The target is homocitrate synthase from Gordonia, possibly a single domain of it.

Target sequence: MTISESIRSHAGLISRGEVSPLKDVPFHGAADAPITRRVLAGGDLFPEAEKRVVAHEMRAVSAAARDYCEPHVHDCPEINILLSLDRLVYEITLGDEVYEVEAPASIYIPAGLVHSANVIEGSGFFVAIIETADYVAKPPPAQAS

Starting minibinder: GIEELLEEGYDLKLNAIRGNISPEEFAREFVELAARFAELVARGEATEEEEEQMFRLFRRMHFVYKDSVRRQLEEEEEQ

Structure prediction before any mutation:
């Protein structure tokens, strides 16, 4: 190791993220849409991280490729952030309710609340901040009938 | 075909979310769409992947229907 390499000792604190397809995420399927998913923070990237951060980049999504995210719950809070330089619209499920949400927006999801997020159309970013380093998702509670 | 039905179903769902159609009209169109899908399946014109896609859409439409009925009832109580 040279002196210049030791001076750059904080390089391990920087990550460009890891591409991780939607179909490999619990309660998610493949999206027939130009969506790139990246894990930007979590225990696999930063051993001391206490949060997981994921970004979905949408590149001119049309109405044709939806419903890749099924309702699910986490044991911890999550924040979703929608950002766009143009237009980005999402179908957001919170509990038993469905919302159409246009960027810019944030959605706070308490631990235990059933939720899902599916892009309707546009370009921009969906960012999820999950209050735990390891991703754990559970099915919704069984409904009384 | 199936691709056309999927597109119609997604558009119908979005109209219901936006409140552009009543829950009653949404239900009628949903039943009609399901009947057309069943005919295509009976004729062997849907792949397993297309059937799974359509059933996922139907589950979402059913969820949207229940939400739309709840919103309608809340609006009626406010009058």
């Amino acid at each position: 190791m040279t002196i210049s390499e030791s001076i750059r000792s904080h390089a391990g604190l920087i990550s460009r993220g890891e591409v991780s397809p939607l179909k490999d995420v619990p309660f998610h399927g493949a999206a027939d849409a130009p969506i790139t998913r990246r894990v930007l923070a979590g225990g696999d990237l930063f051993p001391e991280a206490e949060k997981r951060v994921v970004a979905h980049e949408m590149r001119a999504v049309s109405a044709a490729a939806r419903d890749y995210c099924e309702p699910h719950v986490h044991d911890c809070p999550e924040i979703n952030i929608l950002l766009s330089l143009d237009r980005l619209v999402y179908e957001i499920t919170l509990g038993d309710e469905v919302y159409e949400v246009e960027a810019p927006a944030s959605i706070y999801i308490p631990a235990g609340l059933v939720h899902s997020a599916n892009v309707i159309e546009g370009s921009g970013f969906f960012v999820a901040i999950i209050e735990t380093a390891d991703y754990v998702a559970k099915p919704p509670p069984a409904q009384a009938s | 075909g199936i691709e056309e039905l999927l597109e119609e179903g997604y558009d119908l769902k979005l109209n219901a979310i936006r409140g552009n159609i009543s829950p009653e009209e949404f239900a009628r169109e949903f039943v009609e769409l399901a009947a057309r899908f069943a005919e295509l399946v009976a004729r062997g014109e849907a792949t397993e992947e297309e059937e799974e896609q359509m059933f996922r859409l139907f589950r979402r439409m059913h969820f949207v229907y229940k939400d739309s009925v709840r919103r309608q009832l809340e609006e009626e109580e406010e009058q």

Every structure and binding outcome here is a computed prediction, presumably a reasonable guess, and none is measured.

## Variant 1: K13->M/D67->E

Problem. Binder K13 forms salt bridges with target D67 and E91, while the binder's own D67 rests against target E97. Will the target be bound less tightly after K13->M/D67->E?

Solution. Yes, far less tightly, by prediction. No reliable bound arrangement emerges. Neutral methionine cannot replace lysine's charge between two acids, which is a plausible cause, though the longer acid at binder position 67 may contribute.

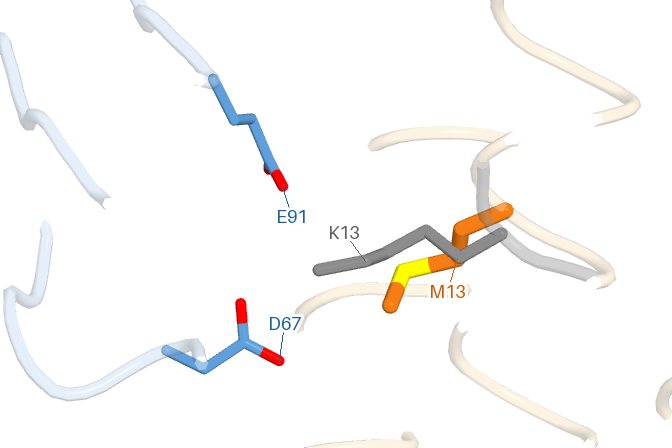
K13->M laid onto the earlier pose near target D67 and E91, with the old side chain gray, the new one orange and target residues blue. Dashes in these pictures mark polar contacts in a single prediction; a bond that most other predictions lack is treated as absent in the text.

## Variant 2: Y10->D/K13->Y

Problem. Binder Y10 lies against target R66, one helical turn from binder K13 and its salt bridges. Is the interaction likely to be reinforced by Y10->D/K13->Y?

Solution. No, it is predicted to be severely undermined, with the binder's placement uncertain. Aspartate might seem to suit an arginine neighbor, but losing both the ring at 10 and the charge at 13 probably outweighs that.

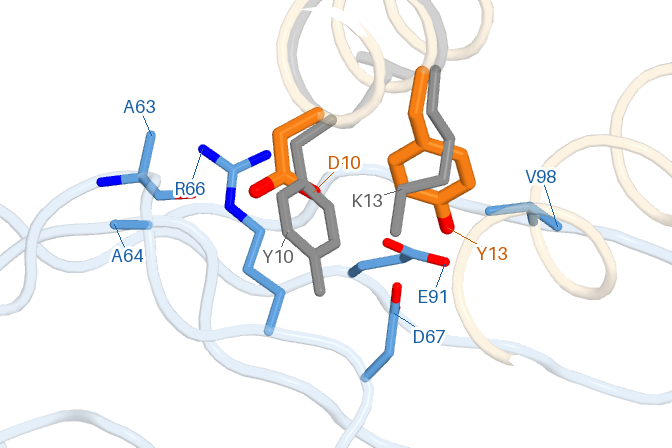
Y10->D/K13->Y laid onto the earlier pose near target R66, D67 and E91.

## Variant 3: L57->M/D67->P

Problem. In the binder's third helix, L57 grazes target D67, and binder D67 meets target E97. In which direction, if any, does L57->M/D67->P move binding?

Solution. Downward: predicted binding deteriorates sharply, leaving no dependable contacts to inspect. Proline lacks the backbone hydrogen that a helix needs, so it may distort this stretch of the binding surface.

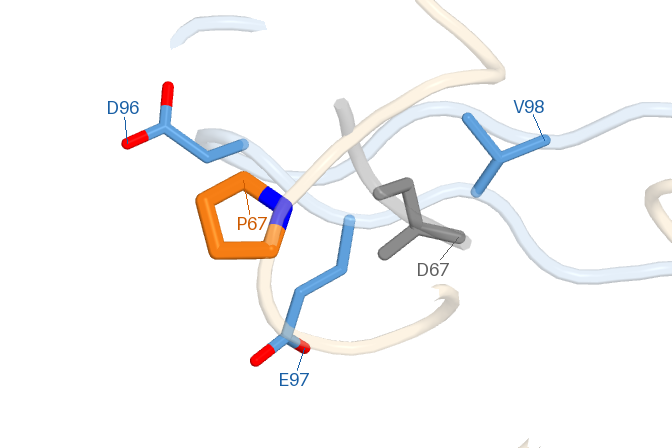
Binder D67->P laid onto the earlier pose near target D96, E97 and V98.

## Variant 4: R18->H/R60->Y

Problem. Binder R18 pairs with target E100, despite the like charge of target R87 nearby. Binder R60 touches target D67, forms a salt bridge with E91 and hydrogen-bonds to T93. Is R18->H/R60->Y expected to bind less well than the best design so far?

Solution. Yes, much weaker binding is predicted, and no convincing complex forms. Removing two positive charges from beside an acidic surface is the likely cost, though their shares cannot be separated.

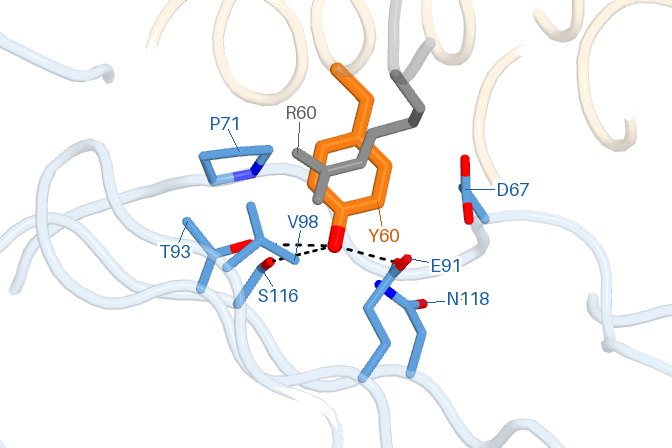
R60->Y with target D67, E91, T93 and N118.

## Variant 5: K13->I/R18->M

Problem. Between them, binder K13 and R18 engage target D67, E91 and E100. True or false: K13->I/R18->M would outperform the best design so far.

Solution. False, it is predicted to underperform badly, with no settled placement. Both replacements offer hydrophobic bulk without charge, presumably depriving the first helix of its electrostatic anchors.

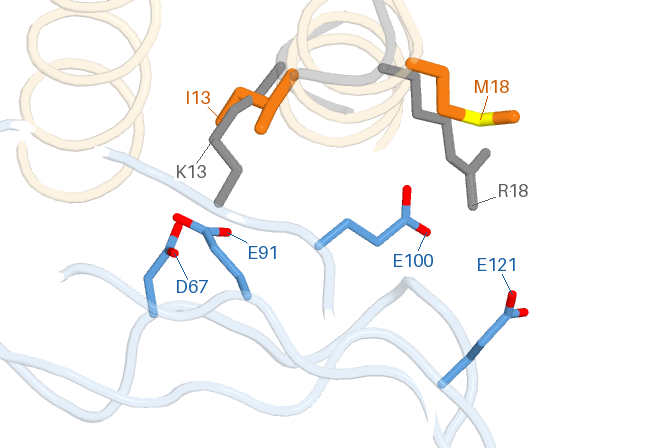
K13->I/R18->M laid onto the earlier pose near target D67, E91 and E100.

## Variant 6: L14->N/R59->A

Problem. Binder L14 nestles against target I120, and binder R59 forms a salt bridge with target E70. Is binding lower or higher after L14->N/R59->A?

Solution. Lower, as modelled, and the new contacts are uncertain. Polar asparagine probably suits isoleucine poorly, while alanine has neither the reach nor the charge to pair with glutamate.

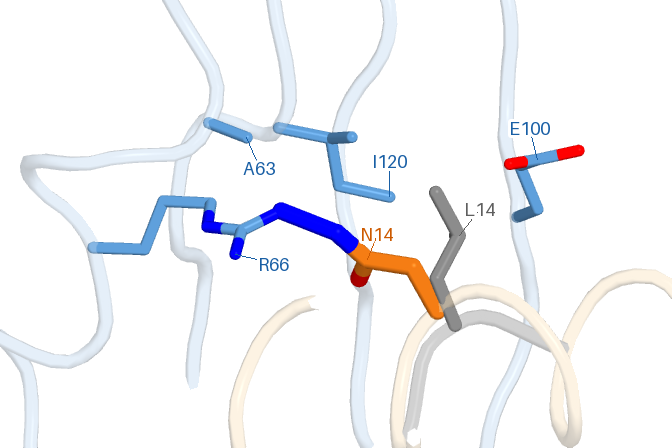
L14->N with target R66, E100 and I120.

## Variant 7: L14->F/R56->W

Problem. Binder L14 contacts target I120, whereas binder R56 only brushes target D67 and E70. Will the target be held less tightly after L14->F/R56->W?

Solution. Yes, a looser hold is predicted, without a trustworthy docking position. The rings may be too bulky, and tryptophan also removes a positive charge near two acids.

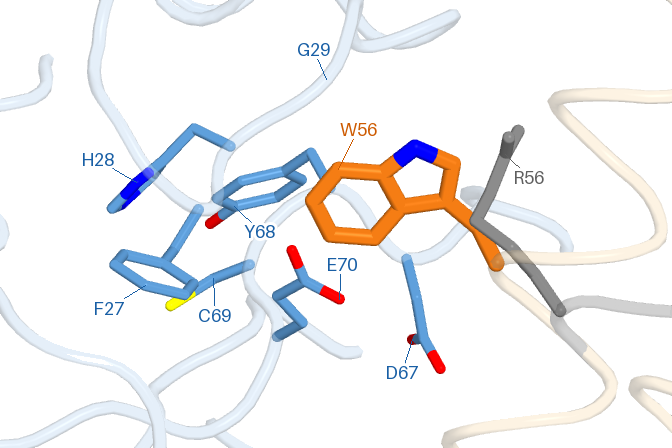
R56->W with target D67, Y68, C69 and E70.

## Variant 8: K13->V/R18->H

Problem. Binder K13 pairs with target D67 and E91, and binder R18 with target E100. Is K13->V/R18->H likely to reinforce the interaction?

Solution. No, it is expected to undermine it greatly. The complex is poorly defined. Valine is short and neutral, and histidine is usually uncharged, so the original salt bridges probably cannot survive.

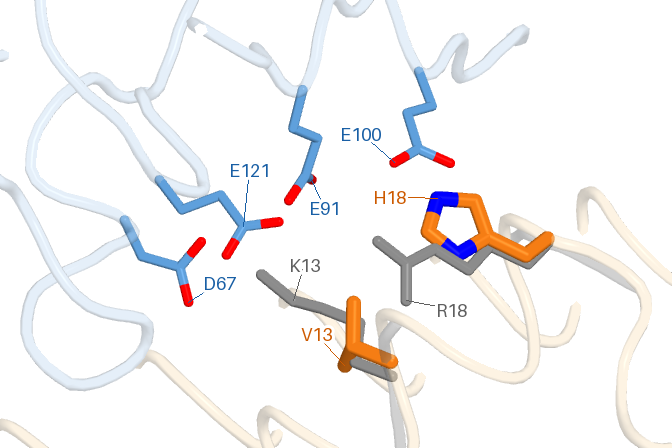
K13->V/R18->H laid onto the earlier pose near target D67, E91 and E100.

## Variant 9: K13->Y/V64->W

Problem. Binder V64 just reaches target V98, while binder K13 bridges target D67 and E91. Which way, if either, does binding shift with K13->Y/V64->W?

Solution. Steeply downward in the prediction, with no clear binding geometry. Tryptophan may crowd the interface, but every variant lacking K13 has fared far worse, which points toward the lysine without isolating it. The starting sequence remains the best design so far.

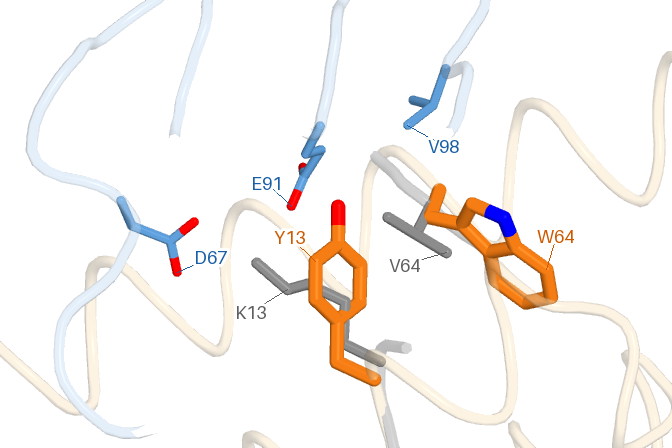
K13->Y/V64->W laid onto the earlier pose near target D67, E91 and V98.

## Variant 10: R60->H/F63->Y

Problem. Binder R60 engages target D67, E91 and T93, and binder F63 lies across target T93, D96 and V98. Would one anticipate R60->H/F63->Y to bind less well than the best design so far?

Solution. No, far better binding is predicted, and both substitutions are carried forward. H60 still touches target D67 and now hydrogen-bonds to target N118 and the C69 backbone. Y63 sits against target P71, T93 and V114. Elsewhere, binder R56 settles onto target D67, and binder K66 gains a salt bridge with target D96.

A compact, hydrogen-bonding histidine and a repositioned aromatic ring apparently more than repay arginine's lost salt bridge, though neither can be credited alone.

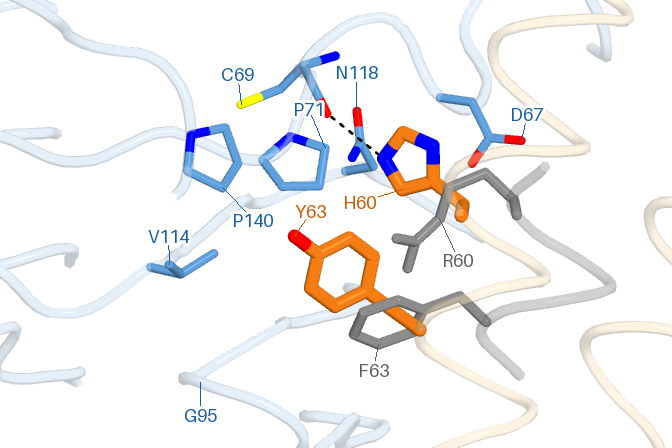
R60->H/F63->Y with target D67, C69, P71, V114 and N118.

## Variant 11: L14->F/Y63->L

Problem. Binder L14 touches target I120, and binder Y63 covers target P71, T93 and V114. True or false: L14->F/Y63->L would outperform the best design so far.

Solution. False, it is expected to underperform. F14 keeps target I120, but L63 retains only P71. Binder R56 trades its contact with target E70 for a hydrogen bond to the target's A30 backbone, while the bonds from binder H60 to target N118 and binder K66 to target D96 disappear. Leucine probably cannot span the patch that tyrosine covers.

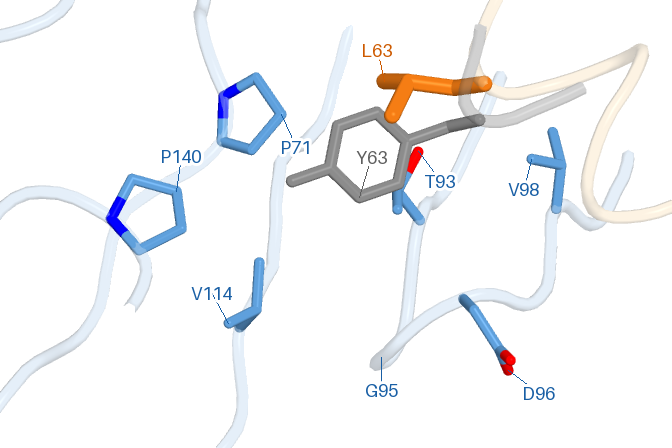
Y63->L with target P71, T93 and V114.

## Variant 12: L14->I/Y65->E

Problem. Binder L14 leans on target I120, while binder Y65 has no lasting target contact. Is binding lower or higher after L14->I/Y65->E?

Solution. Higher, by prediction, and both substitutions are kept. I14 still meets target I120, and E65 finds no steady partner, so the contacts do not explain the gain.

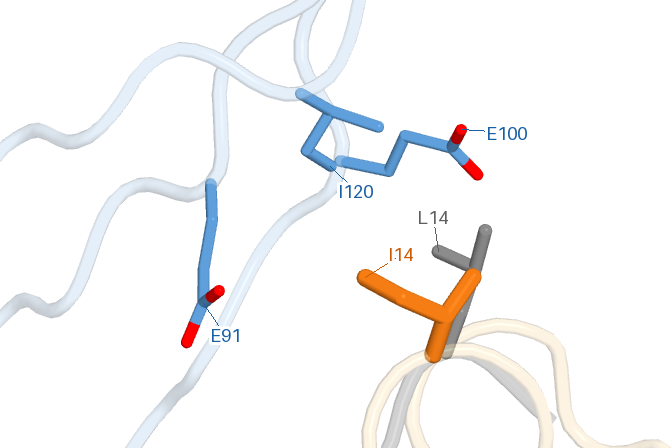
L14->I with target E91, E100 and I120.

## Variant 13: I17->N/D67->H

Problem. Binder I17 rests on target E91 and V98. Binder D67 now touches target E97 and V98 and hydrogen-bonds to the V98 backbone. Will the target be bound less tightly after I17->N/D67->H?

Solution. Yes, less tightly in the model. H67 preserves its predecessor's contacts, while N17 touches target V98 and bonds to its backbone but leaves E91. Binder R70 gains a salt bridge with target E97, yet binder E7 loses one with target R66, and binder K13 and R18 lose packing against target E91 and E100. Isoleucine's hydrophobic bulk may help seat the first helix.

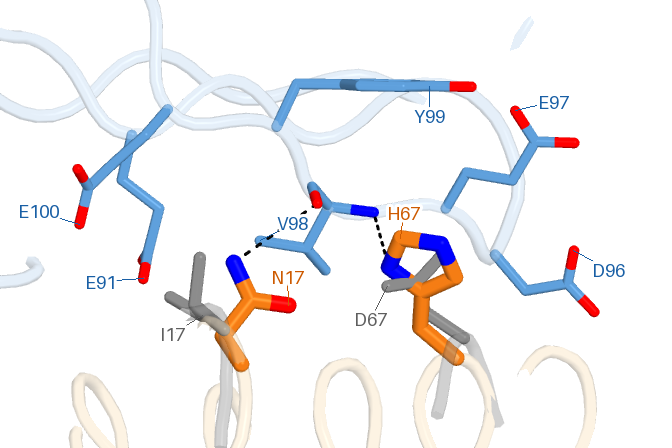
I17->N/D67->H with target E91, E97, V98 and E100.

## Variant 14: H60->Y/K66->H

Problem. Binder H60 fits against target D67 and P71 and bonds to the C69 backbone, while binder K66 pairs with target D96. Is H60->Y/K66->H likely to reinforce the interaction?

Solution. No, the predicted interaction is badly undermined, with no credible placement. Both variants with tyrosine at 60 fare far worse, suggesting that its large, rigid ring fits poorly. However, each also gives up a salt bridge elsewhere.

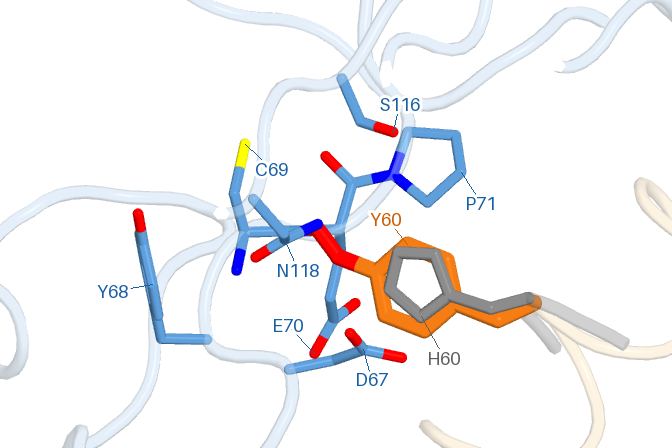
H60->Y with target D67, C69, P71 and N118.

## Variant 15: Q53->R/E78->A

Problem. Neither Q53 nor E78, both in the binder's third helix, consistently touches the target. In which direction, if any, does Q53->R/E78->A move binding?

Solution. Upward: predicted binding improves, making this the best design so far. Neither new residue makes steady contact either, so direct interactions offer no explanation. A more positive binder may simply complement this acidic site better.

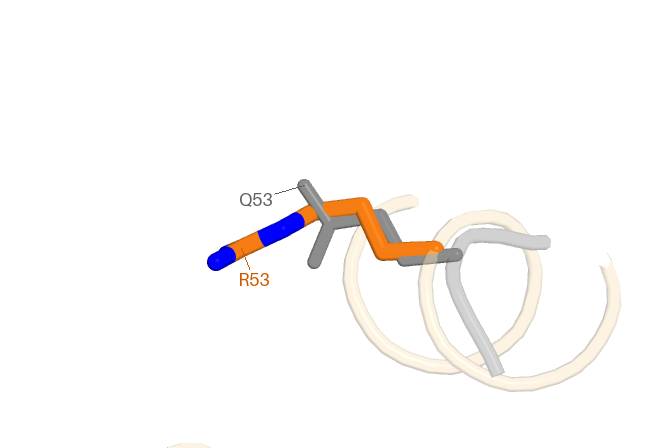
Q53->R, with no target residue close enough to draw.

## Variant 16: N15->D/D67->N

Problem. Binder N15, in the first helix, has no regular target partner. Binder D67 contacts target E97 and V98, including the V98 backbone. Is poorer binding expected from N15->D/D67->N?

Solution. No, comparable binding is predicted, and the substitutions are not retained. D15 makes no steady contact, N67 reproduces aspartate's contacts, and binder K66 adds packing against target D96. Shape and hydrogen bonding may matter more than charge at binder position 67.

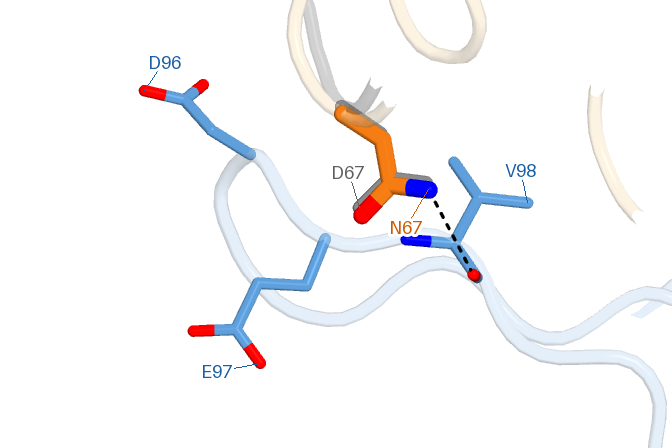
Binder D67->N with target D96, E97 and V98.

## What this target wants

The overall best design carries L14->I/Q53->R/R60->H/F63->Y/Y65->E/E78->A and is predicted to bind far better than the start, with a well-defined interface.

Final sequence: GIEELLEEGYDLKINAIRGNISPEEFAREFVELAARFAELVARGEATEEEEERMFRLFRHMHYVEKDSVRRQLEEEEAQ

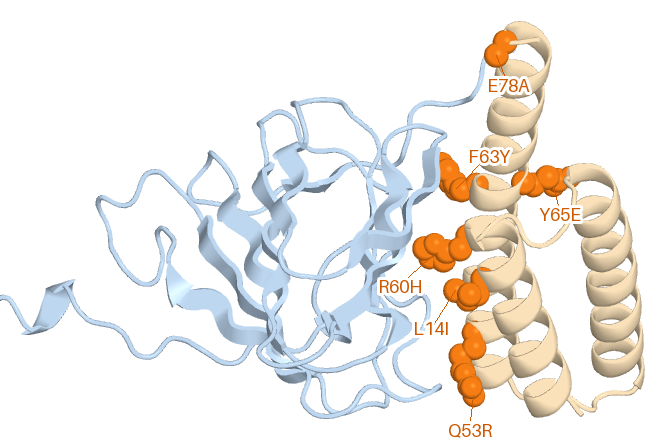
The final complex, with the target pale blue, the binder pale orange and side chains that differ from the start as orange spheres.

The predictions favor positive binder side chains facing the target's acids: K13 for D67 and E91, R18 for E100, R59 for E70, and K66 for D96. Binder R56 and R70 also lie against acids, while binder E7 and Y10 meet target R66.

They also favor aliphatic binder residues, with I14 against target I120, and I17 and V64 against target V98. The largest predicted gain comes from pairing a compact hydrogen-bonding ring, H60, beside the target's C69 backbone with a broad aromatic, Y63, over target P71, T93 and V114. Binder position 67 appears to accept aspartate or asparagine beside the target's V98 backbone.

Because substitutions come in pairs, these individual preferences remain inferences. With that caution, the predictions disfavor neutralizing binder K13 or R18, placing asparagine or phenylalanine at 14, making 17 polar, and using tyrosine at 60, leucine at 63 or proline at 67.